# Shaping a minibinder against MtrA

An exposed leucine sits at the heart of this site on the DNA-binding response regulator MtrA from Bacteroidota, ringed by aromatic side chains from a 76-residue minibinder.

Target sequence: MKKKILVVDDSSSNVLLLQNFLEDEGFDIQVANSGREAIKKAQDFMPDLILLDLMMPGINGIDVMHSISKDIPVIMISANKDPQLVAEAKANGIKSYIQKPIDFDEILNEIAIYIK

Starting binder: MSLAEVRELFRMAGYRGFPRRVRERVEEARRRLGERAQRILERARERLREPGLPSYVRQQIAADFFQELQEELAAA

Predicted structure:
Amino acid sequence: MKKKILVVDDSSSNVLLLQNFLEDEGFDIQVANSGREAIKKAQDFMPDLILLDLMMPGINGIDVMHSISKDIPVIMISANKDPQLVAEAKANGIKSYIQKPIDFDEILNEIAIYIK
Amino acid sequence: MSLAEVRELFRMAGYRGFPRRVRERVEEARRRLGERAQRILERARERLREPGLPSYVRQQIAADFFQELQEELAAA
């Protein structure tokens, strides 16, 4: 049974590329283009892991963390290096923080730590 | 548009490779879209020539290129 990953990024092109890559690796992927959509899909899709962009307009990645189950491992992805935002994300329970620009091998390695 | 040109675009954007489905869509786009695919590629190349782009923006340009190909294939 394929493991389920929810990919959250407000850029539809970013999620499309990641979706195609992760599906090639054997995962069942859903995507969300906003924090609001991510919260709904976390409930409906019940993912085994969430890849979550920190910086989204409106409801950002930390806001999403407040609204989803803490049992779901979250790997955060961001271009932002601000240590205060990183610390806040970790205090809210993310498992890993990956800085953009993305490396597909790095993403796979981090996923493998938390879902098997 | 050729696979080699697209591979170079992704390399210039900062990717070390790209998914097999990207390769498949490029070949389909070459076959079905012809000159439209070339124009999409050239727009992406032009965007990447902008000096001083952050690395994640360069990756965004390659992702945008792929999405535009997908949209044109769906419309054709």
């Amino acid at each position: 049974m394929k493991k389920k990953i929810l990919v959250v990024d407000d850029s539809s092109s970013n999620v499309l590329l990641l979706q195609n890559f992760l599906e090639d690796e054997g995962f069942d992927i859903q995507v969300a283009n906003s924090g609001r959509e991510a919260i709904k899909k976390a409930q409906d899709f019940m993912p085994d892991l969430i890849l979550l962009d920190l910086m989204m307009p409106g409801i950002n990645g930390i806001d999403v963390m407040h609204s989803i189950s803490k049992d779901i491992p979250v790997i955060m992805i961001s271009a932002n290096k601000d240590p205060q935002l990183v610390a806040e994300a970790k205090a809210n329970g993310i498992k890993s923080y990956i800085q953009k620009p993305i490396d597909f091998d790095e993403i796979l390695n981090e996923i493998a730590i938390y879902i098997k | 548009m050729s696979l080699a040109e697209v591979r170079e675009l992704f390399r210039m954007a900062g990717y070390r490779g790209f998914p097999r489905r990207v390769r498949e869509r490029v070949e389909e786009a070459r076959r079905r879209l012809g000159e439209r695919a070339q124009r999409i590629l050239e727009r992406a190349r032009e965007r990447l020539r902008e000096p001083g782009l952050p690395s994640y923006v360069r990756q965004q340009i390659a992702a945008d290129f792929f999405q535009e190909l997908q949209e044109e294939l769906a419309a054709a």

That leucine is the target's Leu17. Each design below mutates the template, meaning the best binder so far. Nothing here has been made or tested, and all structures and binding effects are predictions.

## 1. What does Arg21Thr/Gln70Asp do?

Computed binding holds about level, and the template stays. In binder helix 2, Thr21 keeps contact with target Asn20 but gives up arginine's salt bridges to Glu23 and Asp24, suggesting those are dispensable here. In helix 4, Asp70 meets target Leu16 as glutamine does.

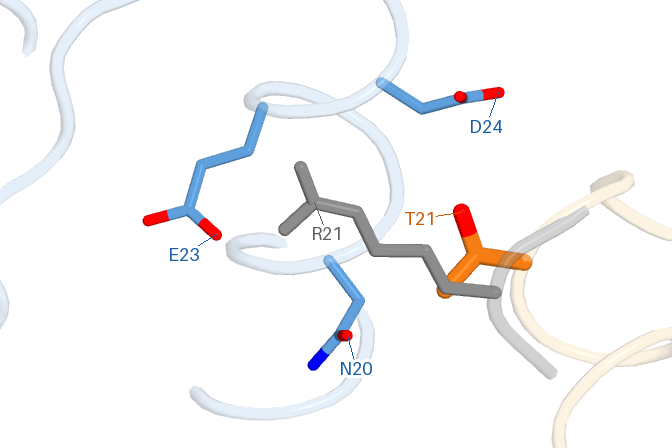
Arg21Thr beside target Asn20, Glu23 and Asp24, with the old side chain gray, the new one orange and the target's residues blue. The close-ups each come from a single predicted structure, whose polar contacts are dashed; the text goes by what most predictions agree on, which may be fewer bonds.

## 2. How does Phe66Leu fare?

Computed binding goes down. Phe66, in binder helix 4, lies against target Leu16, Leu17 and Asn20. Leucine may be too small to cover that patch, though the mutant cannot be placed reliably.

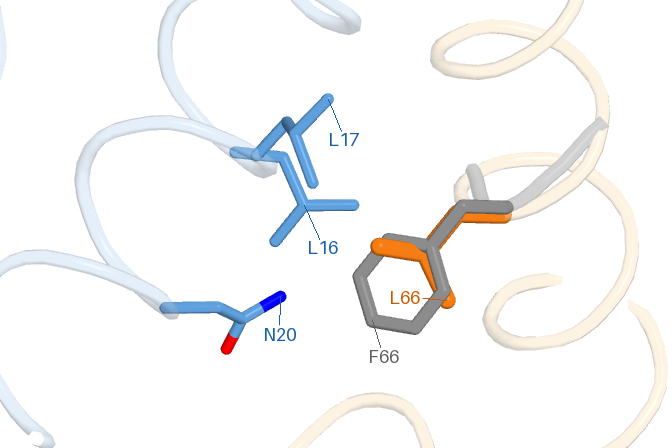
Phe66Leu with target Leu16, Leu17 and Asn20.

## 3. What happens with Gln59Gly?

A weaker binder is expected. From helix 4, Gln59 rests on target Pro101 and Ile102 and hydrogen-bonds to the Ile102 backbone. Glycine has no side chain for either job, a plausible cause, although this complex is uncertain.

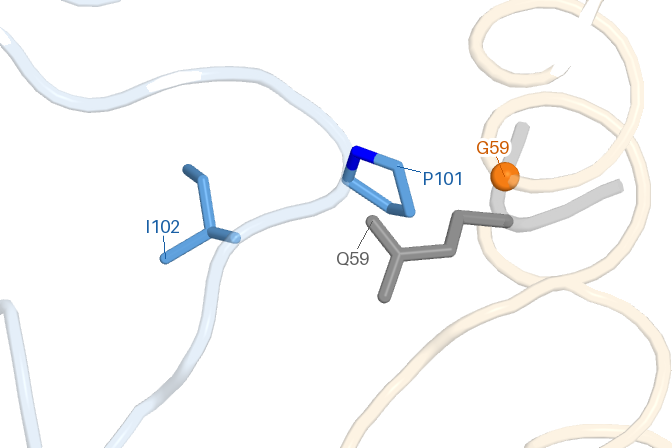
Gln59Gly beside target Pro101 and Ile102.

## 4. What comes of Gln67His?

Computed binding goes up, making this the new template. In helix 4, histidine trades glutamine's hydrogen bond to target Ser12 for packing across Ser12, Ser13 and Leu16. A flat ring may suit that surface, enough to offset the loss of binder Arg21's salt bridge to Asp24 and Ala63's contact with Leu17.

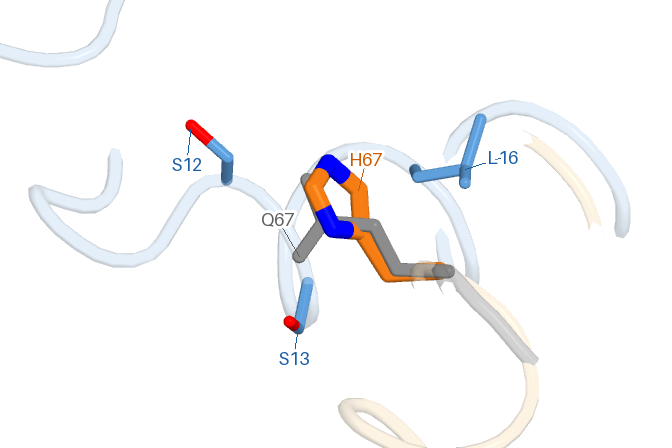
Gln67His with target Ser12, Ser13 and Leu16.

## 5. Where does Phe10His/Ser55Gly lead?

Computed binding falls sharply. Phe10 in helix 1 covers target Leu17, and Ser55 in helix 4 meets target Pro101, but their replacements only graze those partners. A polar histidine beside leucine is a likely cost, though the paired mutations prevent firm blame.

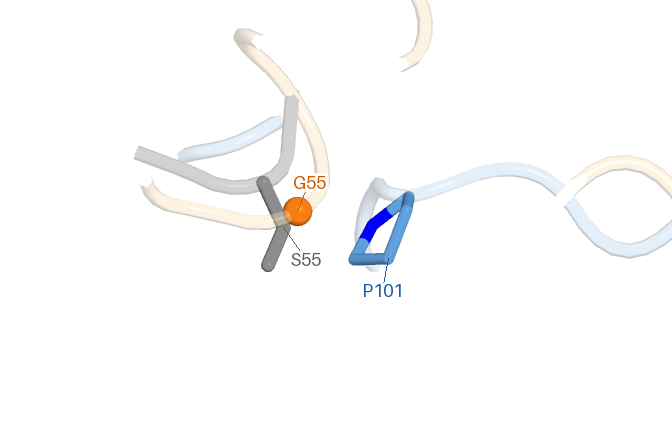
Ser55Gly next to target Pro101.

## 6. What about Gln59Ser?

This design is predicted to bind more weakly. Serine still touches target Pro101 but loses both the packing and the backbone hydrogen bond at Ile102. Taken with the glycine result, this suggests that binder position 59 needs reach, and polarity alone is not enough.

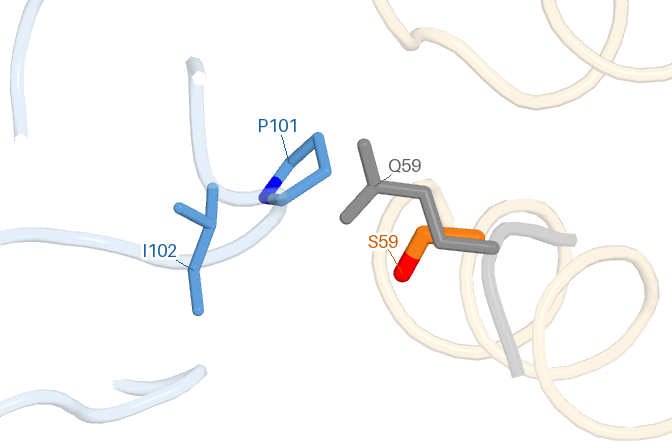
Gln59Ser with target Pro101 and Ile102.

## 7. How does Gly17Pro/His67Gln compare?

Computed binding drops. Pro17 brushes target Phe104 and Asp105 from a binder loop position where glycine has no steady partner, while nearby Tyr15 and Pro19 lose target Ile102 and Phe21, respectively. Gln67 recovers its hydrogen bond to target Ser12 but undoes an earlier gain, so either mutation could be responsible.

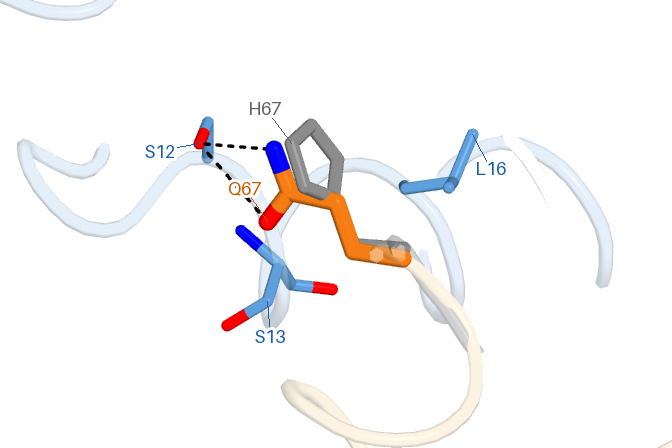
His67Gln beside target Ser12, Ser13 and Leu16.

## 8. What follows from Arg21Glu/Ser55Phe?

A much weaker binder is expected, with no dependable placement on the target. The template's Arg21 lies against target Asn20, Glu23 and Asp24, where glutamate would face like charges. Phenylalanine might also crowd target Pro101, which the small Ser55 already touches.

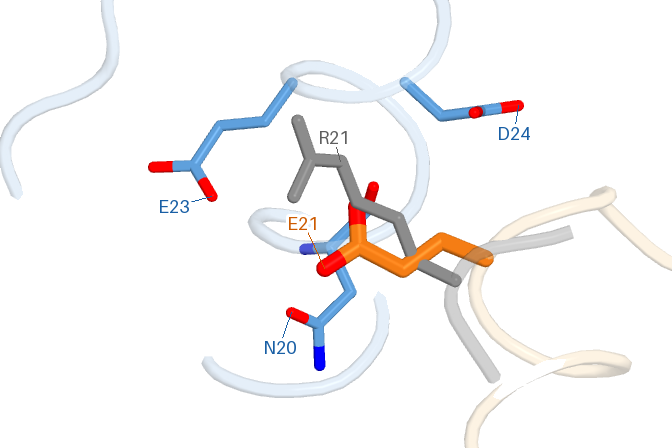
Arg21Glu with target Asn20, Glu23 and Asp24.

## 9. Does Arg7Ala/Pro19Leu change anything?

Yes, computed binding goes down. Position 7 in helix 1 has no lasting target contact either way. In the binder loop, Leu19 keeps target Phe21 but loses Phe104, and neighboring Arg20 loses its backbone hydrogen bond to target Asp24, perhaps because the loop shifts.

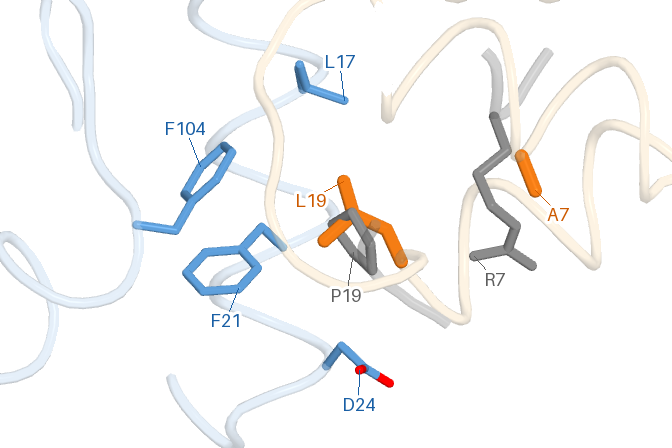
Pro19Leu and Arg7Ala with target Leu17, Phe21, Asp24 and Phe104.

## 10. What is the effect of Phe10Ile?

Computed binding goes down steeply. This single mutation replaces the binder ring resting on target Leu17, and no trustworthy arrangement of the complex emerges. Isoleucine is hydrophobic too, so phenylalanine's length and flat shape probably matter.

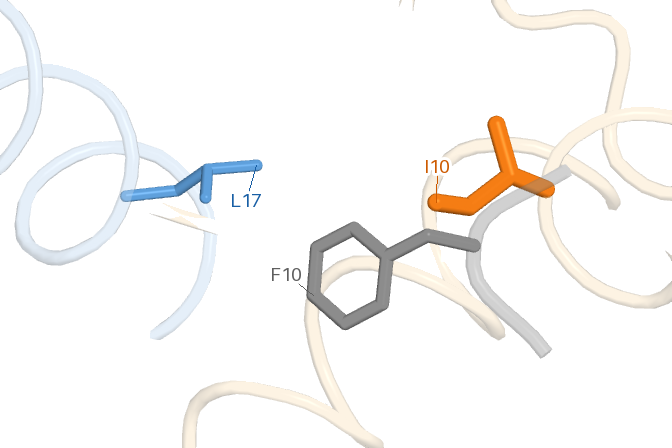
Phe10Ile beside target Leu17.

## 11. How does Tyr15Phe/Pro19Ala turn out?

It is expected to be a stronger binder and becomes the template. In the binder loop, Phe15 retains target Leu17 and Phe104 but not Ile102, while Ala19 keeps target Phe21 and exchanges Phe104 for Asp24. Shedding tyrosine's hydroxyl may suit this oily patch, and alanine may relax the loop, but neither mutation is tried alone.

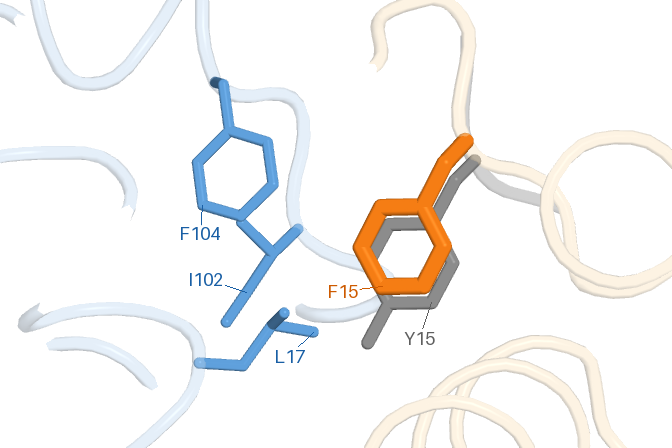
Tyr15Phe with target Leu17, Ile102 and Phe104.

## 12. What does Ala19Ser/Arg25Ile bring?

Computed binding drops a long way. Ser19 touches target Phe21 and Asp24 just as alanine does. In helix 2, Ile25 loses arginine's faint contact with target Asn20, and Arg20 stops packing against target Asp24. These modest shifts do not explain so large a fall.

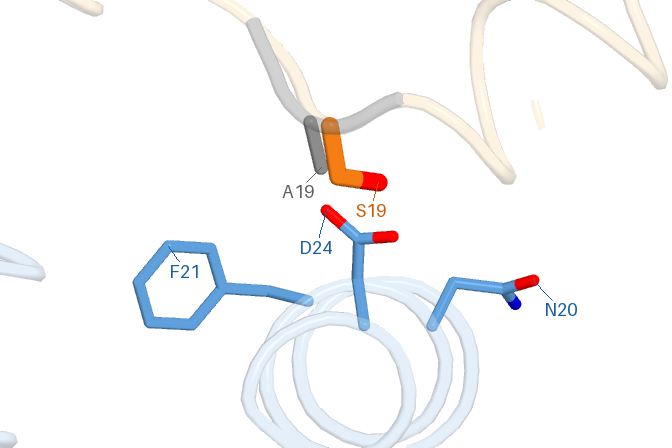
Ala19Ser near target Asn20, Phe21 and Asp24.

## 13. What does Phe66Leu do on this template?

The prediction is a far weaker binder. Leu66 holds target Leu16 but loses Asn20. Elsewhere, binder Phe10 comes off target Leu17, and Arg20 and Arg21 no longer pack against target Asp24, hinting that the ring at 66 helps seat the wider interface.

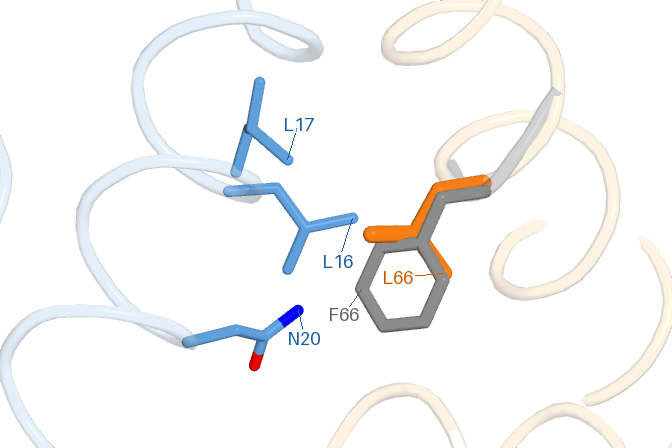
Phe66Leu beside target Leu16, Leu17 and Asn20.

## 14. How does Phe10Trp/Ala63Lys perform?

Computed binding plunges, and the binder's position becomes uncertain. In the template, Phe10 and helix 4's Ala63 both touch target Leu17, with Ala63 also meeting Ser13. Tryptophan could overfill this space, and lysine could bury a charge in it.

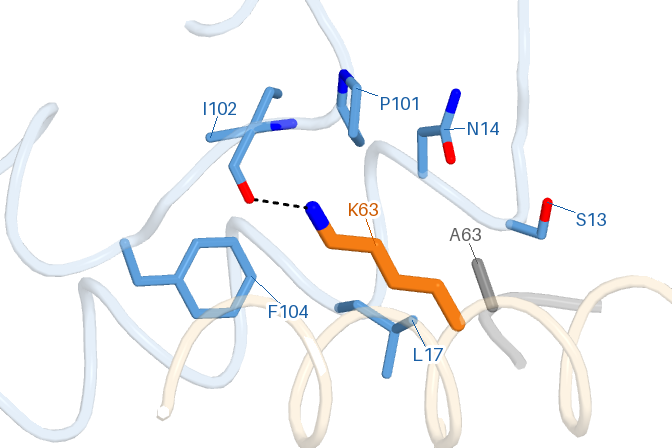
Ala63Lys among target Ser13, Asn14, Leu17, Pro101, Ile102 and Phe104.

## 15. What happens with Gly17Ile?

Computed binding rises, and the mutation joins the template. Where glycine makes no steady contact, isoleucine reaches from the binder loop to target Phe21 and Phe104. Covering those rings with a hydrophobic side chain likely outweighs binder Arg20's lost packing against Asp24.

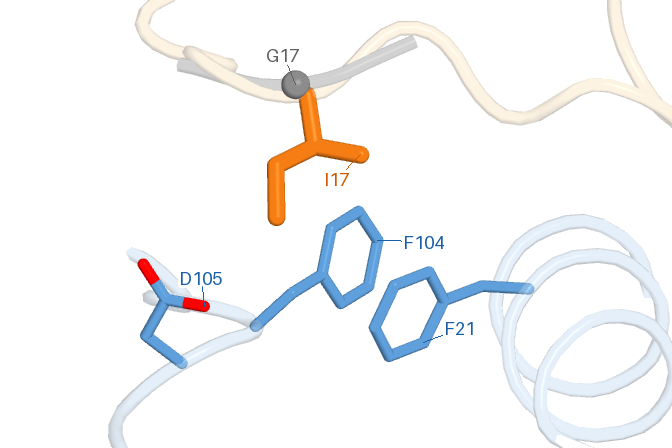
Gly17Ile with target Phe21, Phe104 and Asp105.

## 16. Where does Glu46Ala/Ser55Gly lead?

A stronger binder is predicted, so both mutations carry forward. Position 46 in helix 3 has no regular target partner before or after, and Gly55 only skims target Pro101, which serine packs against. Binder Phe15 gains target Ile102, however, and Ala63 gains Leu17, perhaps through a subtle resettling. Ser55Gly is tolerated here, which points toward Phe10His as the trouble in design 5.

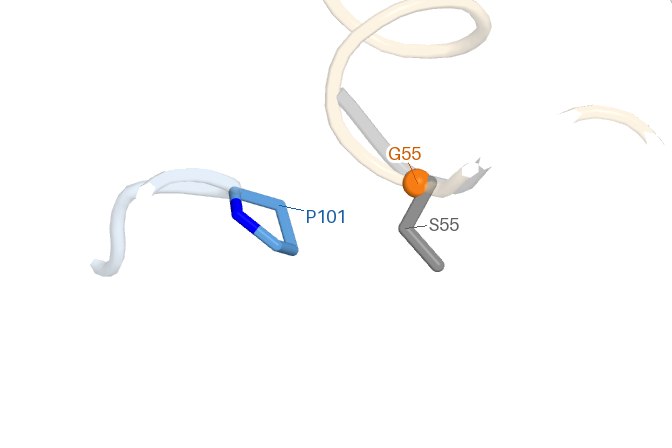
Ser55Gly beside target Pro101.

## 17. What comes of Phe66Leu/Gln70Asn?

Computed binding goes down heavily. Asn70 preserves the contact with target Leu16, but Leu66 keeps only Leu16, giving up Leu17 and Asn20. Binder Phe10 again loses Leu17 too. Given its results alone, Phe66Leu is the likelier cause.

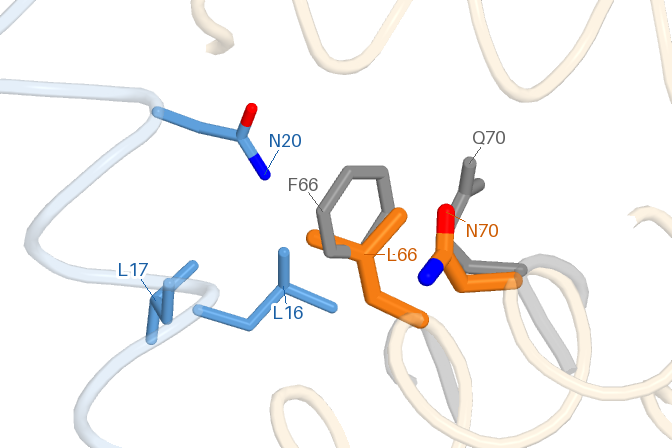
Phe66Leu and Gln70Asn with target Leu16, Leu17 and Asn20.

## What MtrA wants from a binder

The best overall is design 16, which carries Tyr15Phe/Gly17Ile/Pro19Ala/Glu46Ala/Ser55Gly/Gln67His. It is expected to be a much stronger binder than the start, and its interface is modelled with confidence.

Final binder: MSLAEVRELFRMAGFRIFARRVRERVEEARRRLGERAQRILERARARLREPGLPGYVRQQIAADFFHELQEELAAA

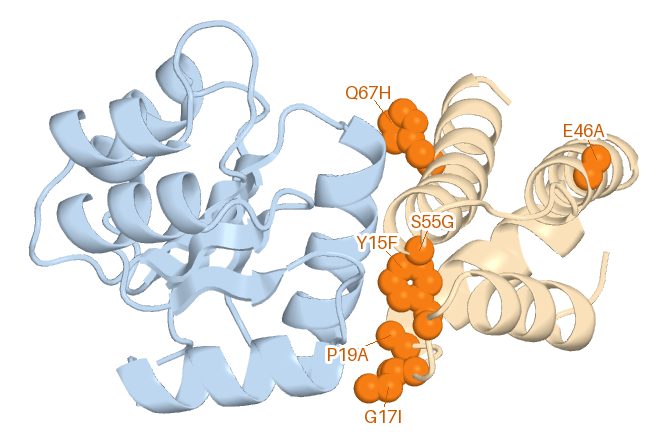
The whole final complex, with the target pale blue, the binder pale orange and side chains that differ from the start as orange spheres.

The predictions favor a hydrophobic collar around target Leu17, made of phenylalanines at binder positions 10, 15 and 66 and a small alanine at 63. In the binder loop, they favor isoleucine at 17 to cover target Phe21 and Phe104, with alanine at 19 alongside. On helix 4, they prefer a glutamine at 59 that reaches the target's Ile102 backbone, and a histidine ring at 67 against Ser12, Ser13 and Leu16.

Polar contacts complete the model, although their worth is not isolated. Binder Gln60 and Asp64 hydrogen-bond to the target's Ser11, Ser13 and Asn14 patch, while Arg16 pairs with target Asp103 and Asp105, and Arg21 with Glu23.

The clearest things to avoid are swapping the rings at 10 or 66 for branched aliphatic side chains and shortening Gln59. Paired mutations also caution, less directly, against histidine or tryptophan at 10, lysine at 63, bulk at 19 or 55, and a negative charge at 21, which faces the target's acidic edge.